The target is a CCHC-type domain-containing protein from Clytia hemisphaerica.

Target sequence: MNHLNVDHDDFPIFDEYDKTFRSFLADFNELSSVAELSDNQKLTLLPTRLRRRPKWYFRGLSNERKNTYDNAIESLTTEFDNESLLRKDLYSIKQGQSTLDEYVEKMEQIFTELNVKPDEKLDFFMAGLDENTQNDLFLNEIDSYEKAVRRLKLKLSIEKRKSSKSKKPFTRDREMSENKAHQSKTMGNDQLCYVCQEPGHLAINCWFRVRKKNITSNAKI

Starting binder sequence: MSRRDSEEEFRQLRIFVQARFGWIENAVNIIARETDSPAVLAAIATLRASARAYRDYLERTPLDDIDWDEVDRLRAEERADQRALFAARRQ

Folding the sequences together gives this model.
Amino acid sequence: MNHLNVDHDDFPIFDEYDKTFRSFLADFNELSSVAELSDNQKLTLLPTRLRRRPKWYFRGLSNERKNTYDNAIESLTTEFDNESLLRKDLYSIKQGQSTLDEYVEKMEQIFTELNVKPDEKLDFFMAGLDENTQNDLFLNEIDSYEKAVRRLKLKLSIEKRKSSKSKKPFTRDREMSENKAHQSKTMGNDQLCYVCQEPGHLAINCWFRVRKKNITSNAKI
Amino acid sequence: MSRRDSEEEFRQLRIFVQARFGWIENAVNIIARETDSPAVLAAIATLRASARAYRDYLERTPLDDIDWDEVDRLRAEERADQRALFAARRQ
């Protein structure tokens, strides 16, 4: 029973960008357990699943730092564990220009990786929404993350049906004259993130920019 | 993990809590303008106080002195007051 049908190529790849080290390690250990790999077998397989900087880092380790699976994992964890980065992202992530589905997907990933308690999820989810949406959820007495997601999905479904039925090309700038009462915000957009349309950061620092954030916060001033 | 990473994480948490306090204040101001209910107004006052206590603790307490159980208690208290406000509004 030692070798279940688990192919070498089924094991995850770690390159810092497609998934966090925590997610990589969890999947690697789960598949290793299913395949009943020994610690020596895990240690042999591990570097074949690293790419780019993680692979170079591993190759550069002294034998003492990688002579057992536990030592190798401790070394990789010290260099690549991103819990602090994930918590910074949890506190700062905004929906911005992303779709609700994209925002929920990112939040779900972070919630899972940090084991965020179910009753804490709503506050983090709410913090990334615009003020009008925050007010809508609060005034409608939404008191859980799941209810919030369900309400917002329903609202988008309704808006799509309305837009698709009576939709016509619009002439943007000319409509912004005197009678644009709502949404007629005077948009000072010279400081807004191009990805999420929120002030306080640039697009290079936005969570919704593909694989962008962690490097800039520690790269330099 | 480095000291700098912990301090940056804490700075982001402070920003988060300040922003969160701001949207709670805005929402309860809307409710307060639209009600004469003494029970709702009392629940609003209680929520403002617990939200402020949570924000103030994180703003005023240095990272090295943070009691994370107290943070959890303050957050839970604010959440309970939010639910109490919702219950009062349904009366």

Every structure and outcome here comes from a computational prediction, not from an experiment.

## Trial 1: Position 86

Replacing F with W at position 86, in the binder's third helix, strengthened predicted binding. The phenylalanine had rested against target residues F138, E141 and D143. Tryptophan kept those contacts and added a hydrogen bond to the backbone of F138. Its ring NH can donate a bond that phenylalanine cannot, which may explain the gain, although contacts also shifted elsewhere. This variant became the working design.

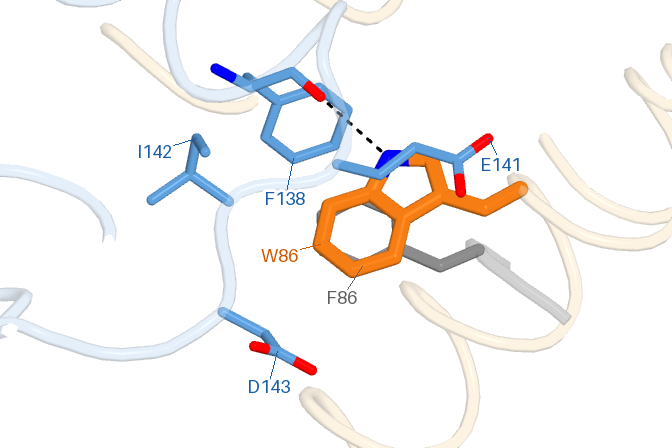
F to W at position 86, with the old side chain in gray, the new one in orange, and target residues F138, E141, I142 and D143 in blue. Here and below, any dashes link polar atoms that lie close in one sampled model; the discussion ignores those that don't recur across predictions.

## Trial 2: Positions 8, 9, 26 and 79

The variant with E to K at position 8, E to H at 9, N to D at 26 and R to M at 79 was predicted to bind far worse and was dropped. It could not be placed reliably on the target, so only the old contacts offer clues. Binder E8 and E9 had sat by the target's positive K88, N26 had hydrogen-bonded to its E131, and R79 had formed a salt bridge with its D123. Each replacement removed a complementary charge or introduced a repelling one, so they may share the blame.

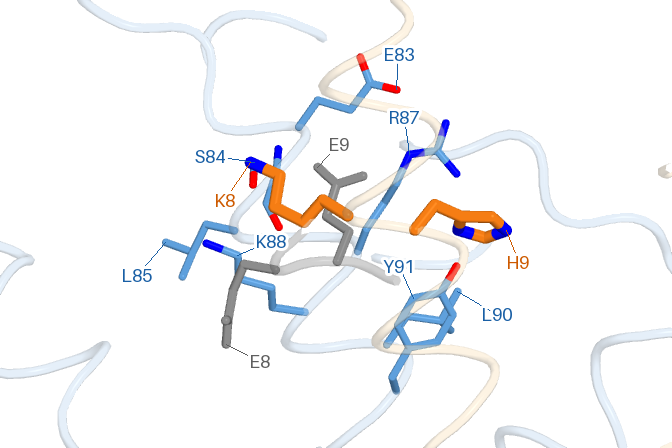
E to H at position 9 and E to K at 8, overlaid on the earlier design's pose near target S84, R87 and K88.

## Trial 3: Positions 9, 13, 31 and 47

Together, E to M at position 9, L to M at 13, I to M at 31 and L to N at 47 were neutral for predicted binding and were not kept. Binder M9 lost the hydrogen bond to target S84 but reached Y91, which M13 also touched. Binder M31 met target F138 as well as L139, while position 47 stayed peripheral. The new nonpolar contacts may have offset the lost bond.

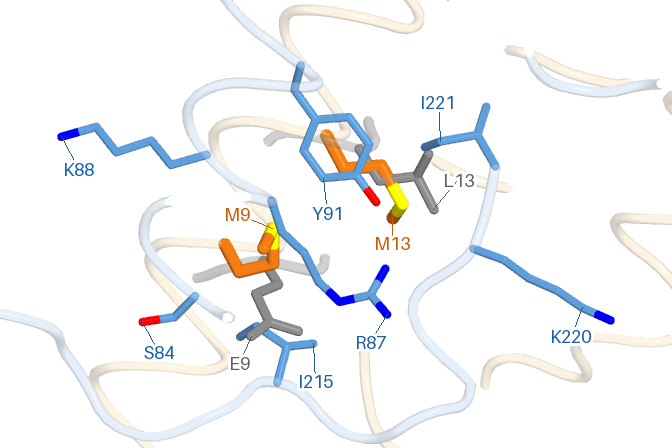
E to M at position 9 and L to M at 13, with target S84, R87, K88 and Y91.

## Trial 4: Position 82

Replacing Q with L at position 82 weakened predicted binding, so the glutamine stayed. Both side chains lay against target F138. Leucine would seem a natural partner for an aromatic ring, and the binder even gained contacts elsewhere, so the contacts do not explain this loss.

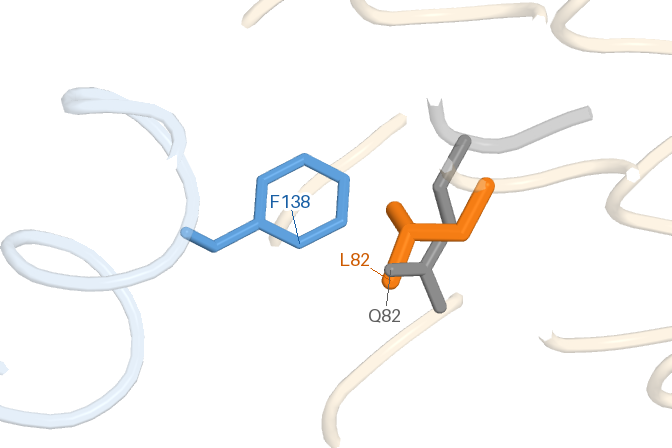
Q to L at position 82, beside target F138.

## Trial 5: Position 12

The variant with Q to A at position 12 brought no predicted gain or loss and was set aside. Alanine still touched target K88 and Y91, as glutamine had. This spot on the binder's first helix apparently did not need a long polar side chain.

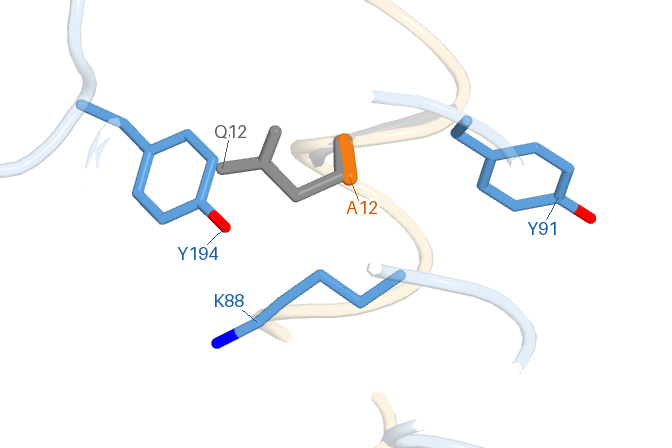
Q to A at position 12 near target K88 and Y91, with the old binder overlaid on the new pose.

## Trial 6: Positions 16, 23, 27 and 47

Introducing F to Y at position 16, W to Y at 23, A to V at 27 and L to M at 47 was a neutral change for predicted binding. Binder Y16 kept target Y91, F124 and A127 but lost D123, and Y23 traded D123 and A127 for F138. The larger V27 reached target N135, and M47 made fuller contact with F138. These gains and losses may have cancelled, and the working design stayed as it was.

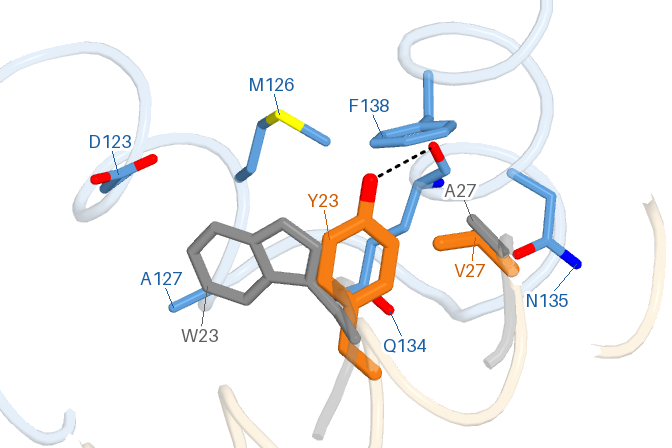
W to Y at position 23 and A to V at 27, with target M126, Q134, N135 and F138.

## Trial 7: Positions 12, 13, 20 and 23

The combination of Q to A at position 12, L to Y at 13, R to K at 20 and W to Y at 23 strengthened predicted binding. Binder A12 and Y13 kept their contacts with target Y91, and K20 preserved the salt bridge to D123. Binder Y23 still lay across target M126, A127 and Q134, though no longer against D123.

Elsewhere, binder E8 and E9 gained salt bridges to target K88 and R87, and the acidic binder D72 was no longer near the acidic target E120. The helices may have settled into a better charge match, but no single replacement can take the credit. All four entered the working design.

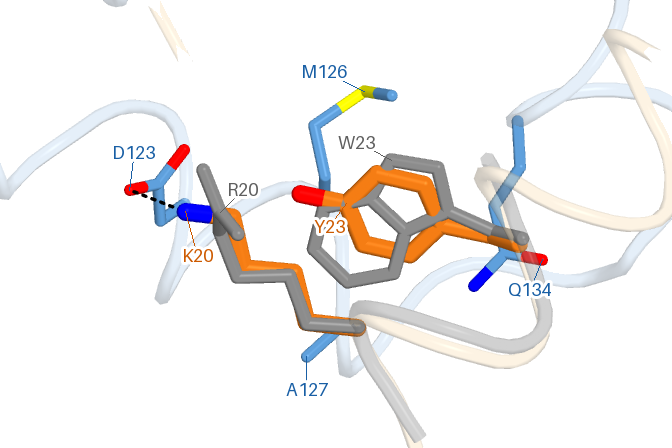
W to Y at position 23 and R to K at 20, with target D123, M126, A127 and Q134.

## Trial 8: Positions 15, 71, 79 and 83

The variant with I to L at position 15, V to T at 71, R to H at 79 and R to Q at 83 was predicted to bind about equally well and was not adopted. Binder positions 15 and 71 had no consistent hold on the target before or after. Removing the arginines cost salt bridges to target D123 and D143, suggesting that those pairings were dispensable or offset by small gains elsewhere.

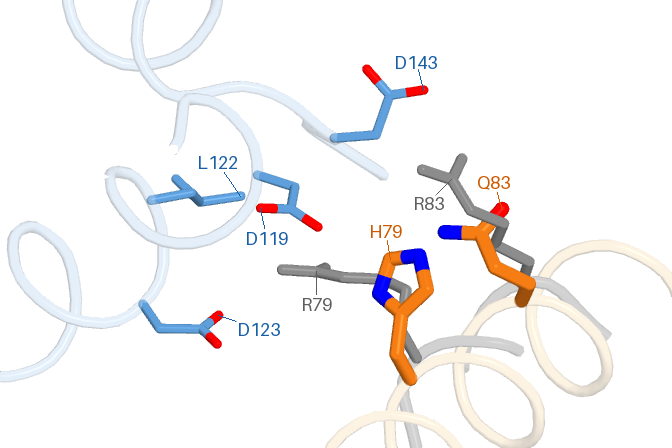
R to H at position 79 and R to Q at 83, with target D119, D123 and D143.

## Trial 9: Position 86

Going back from W to F at position 86 was neutral for predicted binding, and tryptophan was retained. Phenylalanine lost the backbone hydrogen bond to target F138 and the contact with D143, while binder I31 gained a contact with F138. The advantage seen in trial 1 therefore seems to depend on the rest of the binder.

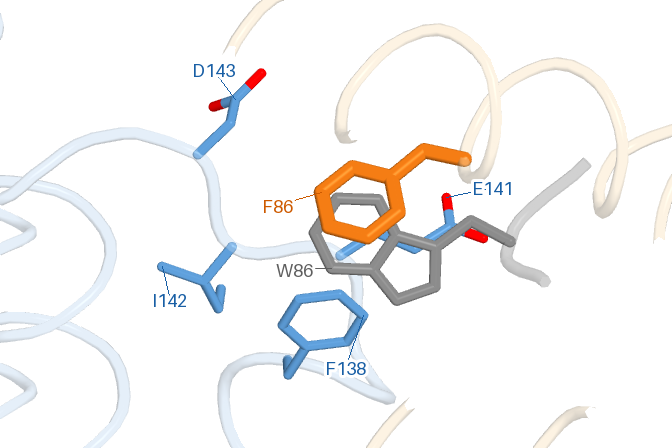
W to F at position 86, with target F138, E141, I142 and D143.

## Trial 10: Position 8

Replacing E with I at position 8 left predicted binding essentially as it was. Isoleucine still leaned on target K88, whose long carbon chain can accept a nonpolar neighbor, but the salt bridge disappeared. That pairing seemed to add little, though E8 remained in the working design.

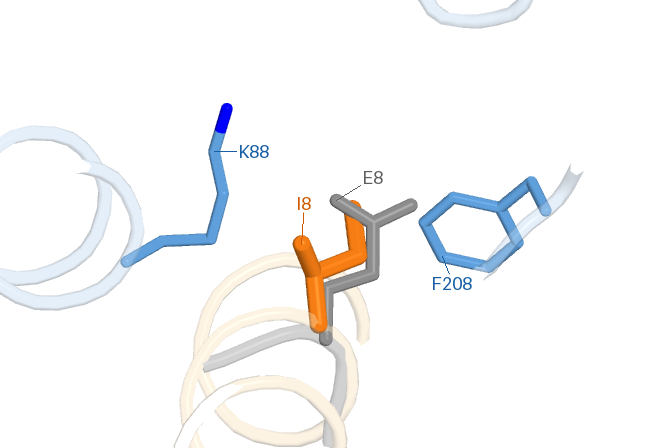
E to I at position 8 beside target K88, with the old binder overlaid on the new pose.

## Trial 11: Positions 8, 16, 23 and 82

The variant with E to F at position 8, F to Y at 16, Y to F at 23 and Q to M at 82 was predicted to bind worse and was discarded. Binder F8 gave up the salt bridge to target K88, Y16 lost D123, and F23 exchanged A127 for F138. Binder M82 still touched target F138. Losing Q82 is a plausible contributor given trial 4, but its effect was not isolated here.

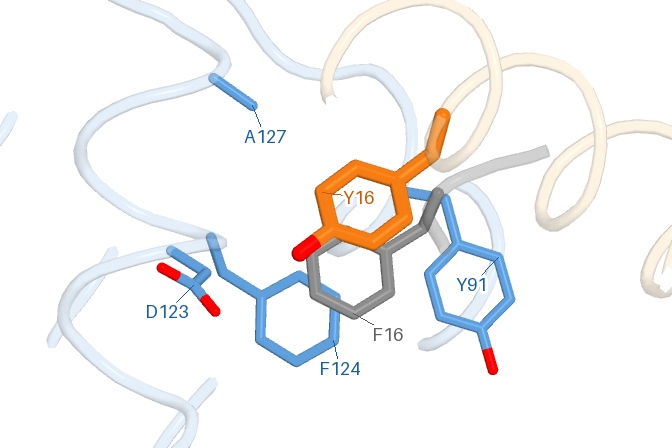
F to Y at position 16, with target Y91, D123, F124 and A127.

## Trial 12: Positions 31, 75, 82 and 86

Together, I to W at position 31, R to N at 75, Q to D at 82 and W to V at 86 were a setback for predicted binding and were rejected. Binder W31 gained target F138, but N75 lost the salt bridge to E120, and D82 put a charge against the F138 ring. The small V86 touched only target E141, and binder L85 also lost F138. Thinner coverage of that ring and poorer charge matching may both have hurt.

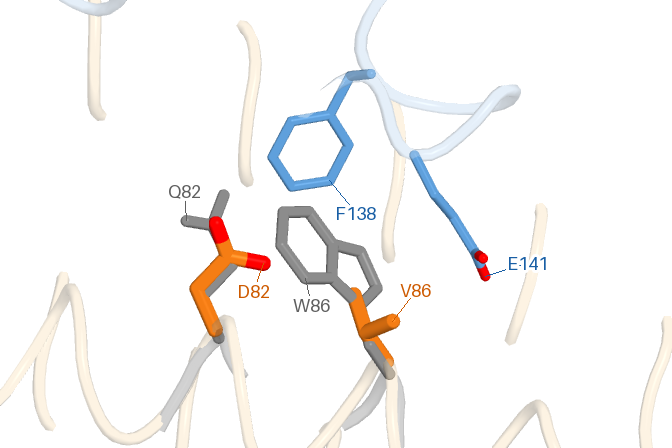
W to V at position 86 and Q to D at 82 near target F138 and E141, with the old binder overlaid on the new pose.

## Trial 13: Position 85

Replacing L with R at position 85 sharply weakened predicted binding, and the leucine was kept. It had rested against target F138, whereas the arginine variant had no dependable bound structure. A long, charged side chain probably fits poorly in this nonpolar spot. Since the L85 contact vanished without a net penalty in trial 3, arginine may have done more harm than simply removing it.

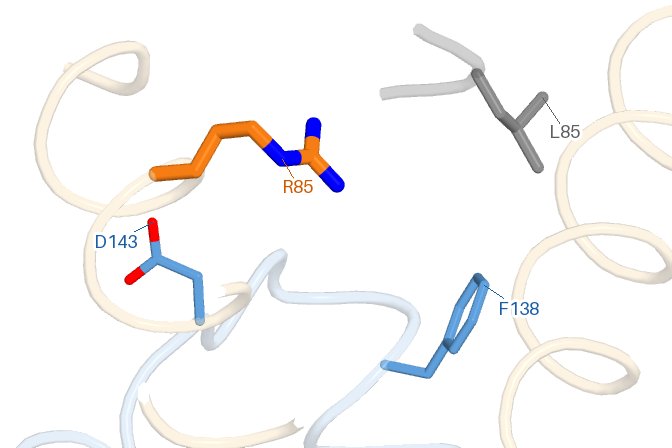
L to R at position 85, overlaid on the earlier design's pose near target F138 and D143.

## Trial 14: Positions 13, 23, 30 and 86

The variant with Y to L at position 13, Y to F at 23, I to L at 30 and W to F at 86 showed no clear predicted gain or loss and was not carried forward. Binder L13 and F23 kept their predecessors' partners, suggesting that neither tyrosine hydroxyl was essential. Binder L30 lost target L139 and F86 lacked the backbone hydrogen bond, but new contacts from V28 and I31 to target F138 may have compensated.

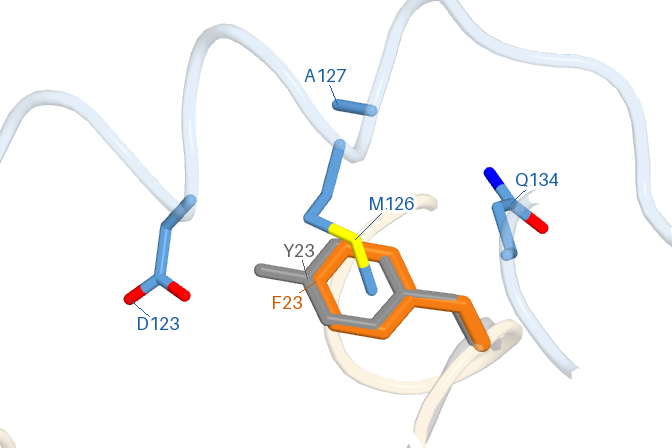
Y to F at position 23 near target M126, A127 and Q134, with the old binder overlaid on the new pose.

## Trial 15: Positions 9, 20, 24 and 90

Introducing E to A at position 9, K to R at 20, I to M at 24 and R to I at 90 was a setback for predicted binding, so none was kept. Binder A9 lost the hydrogen bond to target S84 and the salt bridge to R87, while I90 lost the bridge to E141. Binder R20 still paired with target D123, and M24 met F138 more fully. The polar losses, along with binder D72 again approaching target E120, may have outweighed that gain.

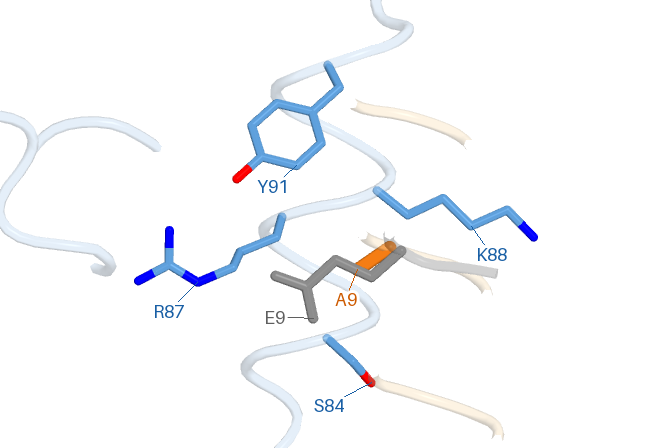
E to A at position 9, with target S84, R87, K88 and Y91.

## Trial 16: Positions 27, 75, 86 and 89

The combination of A to W at position 27, R to K at 75, W to Y at 86 and R to K at 89 weakened predicted binding and was dropped. Binder K75 kept the salt bridge to target E120, but Y86 and K89 lost hydrogen bonds to the backbone of F138 and L139. The bulky W27 still met target F138, while nearby binder Y23 and I30 lost contacts. Crowding, the missing bonds or both could be responsible.

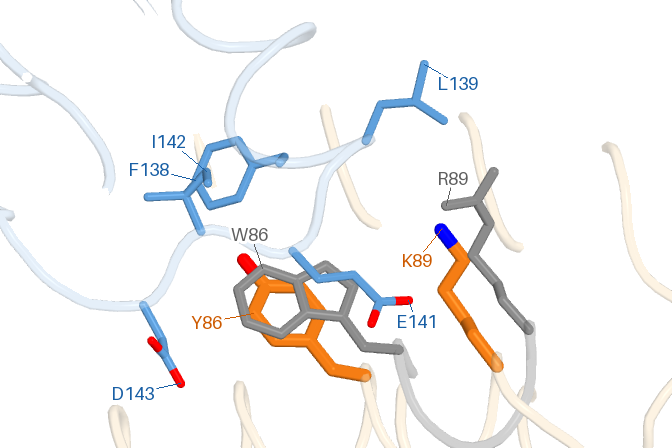
W to Y at position 86 and R to K at 89, with target F138, L139, E141 and D143.

## What the target wants

The best design came from trial 7 and was predicted to bind better than the start, with a confidently modelled interface. It carried Q to A at position 12, L to Y at 13, R to K at 20, W to Y at 23 and F to W at 86.

Final binder sequence: MSRRDSEEEFRAYRIFVQAKFGYIENAVNIIARETDSPAVLAAIATLRASARAYRDYLERTPLDDIDWDEVDRLRAEERADQRALWAARRQ

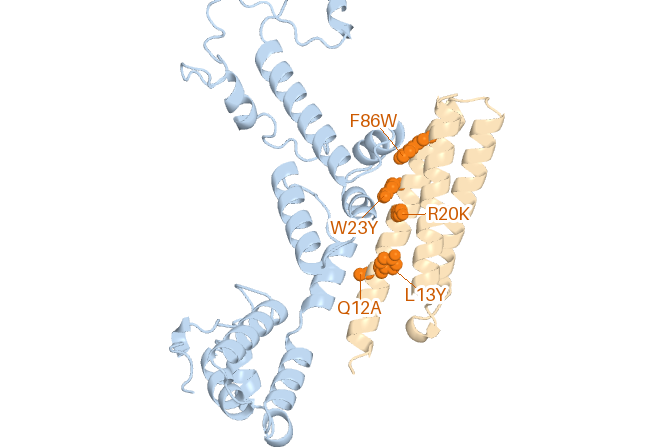
The final complex, with the target in pale blue, the binder in pale orange and the side chains that differ from the start as orange spheres.

The predictions favor careful packing around target F138, with leucine at binder position 85, glutamine at 82 and an aromatic ring at 86. Tryptophan there added a backbone hydrogen bond, although phenylalanine later did about as well. Along the first helix, the favored arrangement has aromatics at 16 and 23 covering target Y91, F124, M126 and A127, and nonpolar residues at 30 and 31 against L139. Positions 12 and 13 were more forgiving.

Around these contacts, the predictions favor complementary charge: glutamate at binder position 9 for target R87, and positive residues at 20, 75 and 90 for D123, E120 and E141, with R89 reaching the backbone of L139. That evidence is mostly from grouped replacements, and the salt bridges from positions 8, 79 and 83 could be lost at little predicted cost.

The clearest things to avoid are arginine at binder position 85 and leucine at 82. The grouped trials also argue, less directly, against a small residue at 86, a bulky one at 27, and charges that repel their neighbors on the target.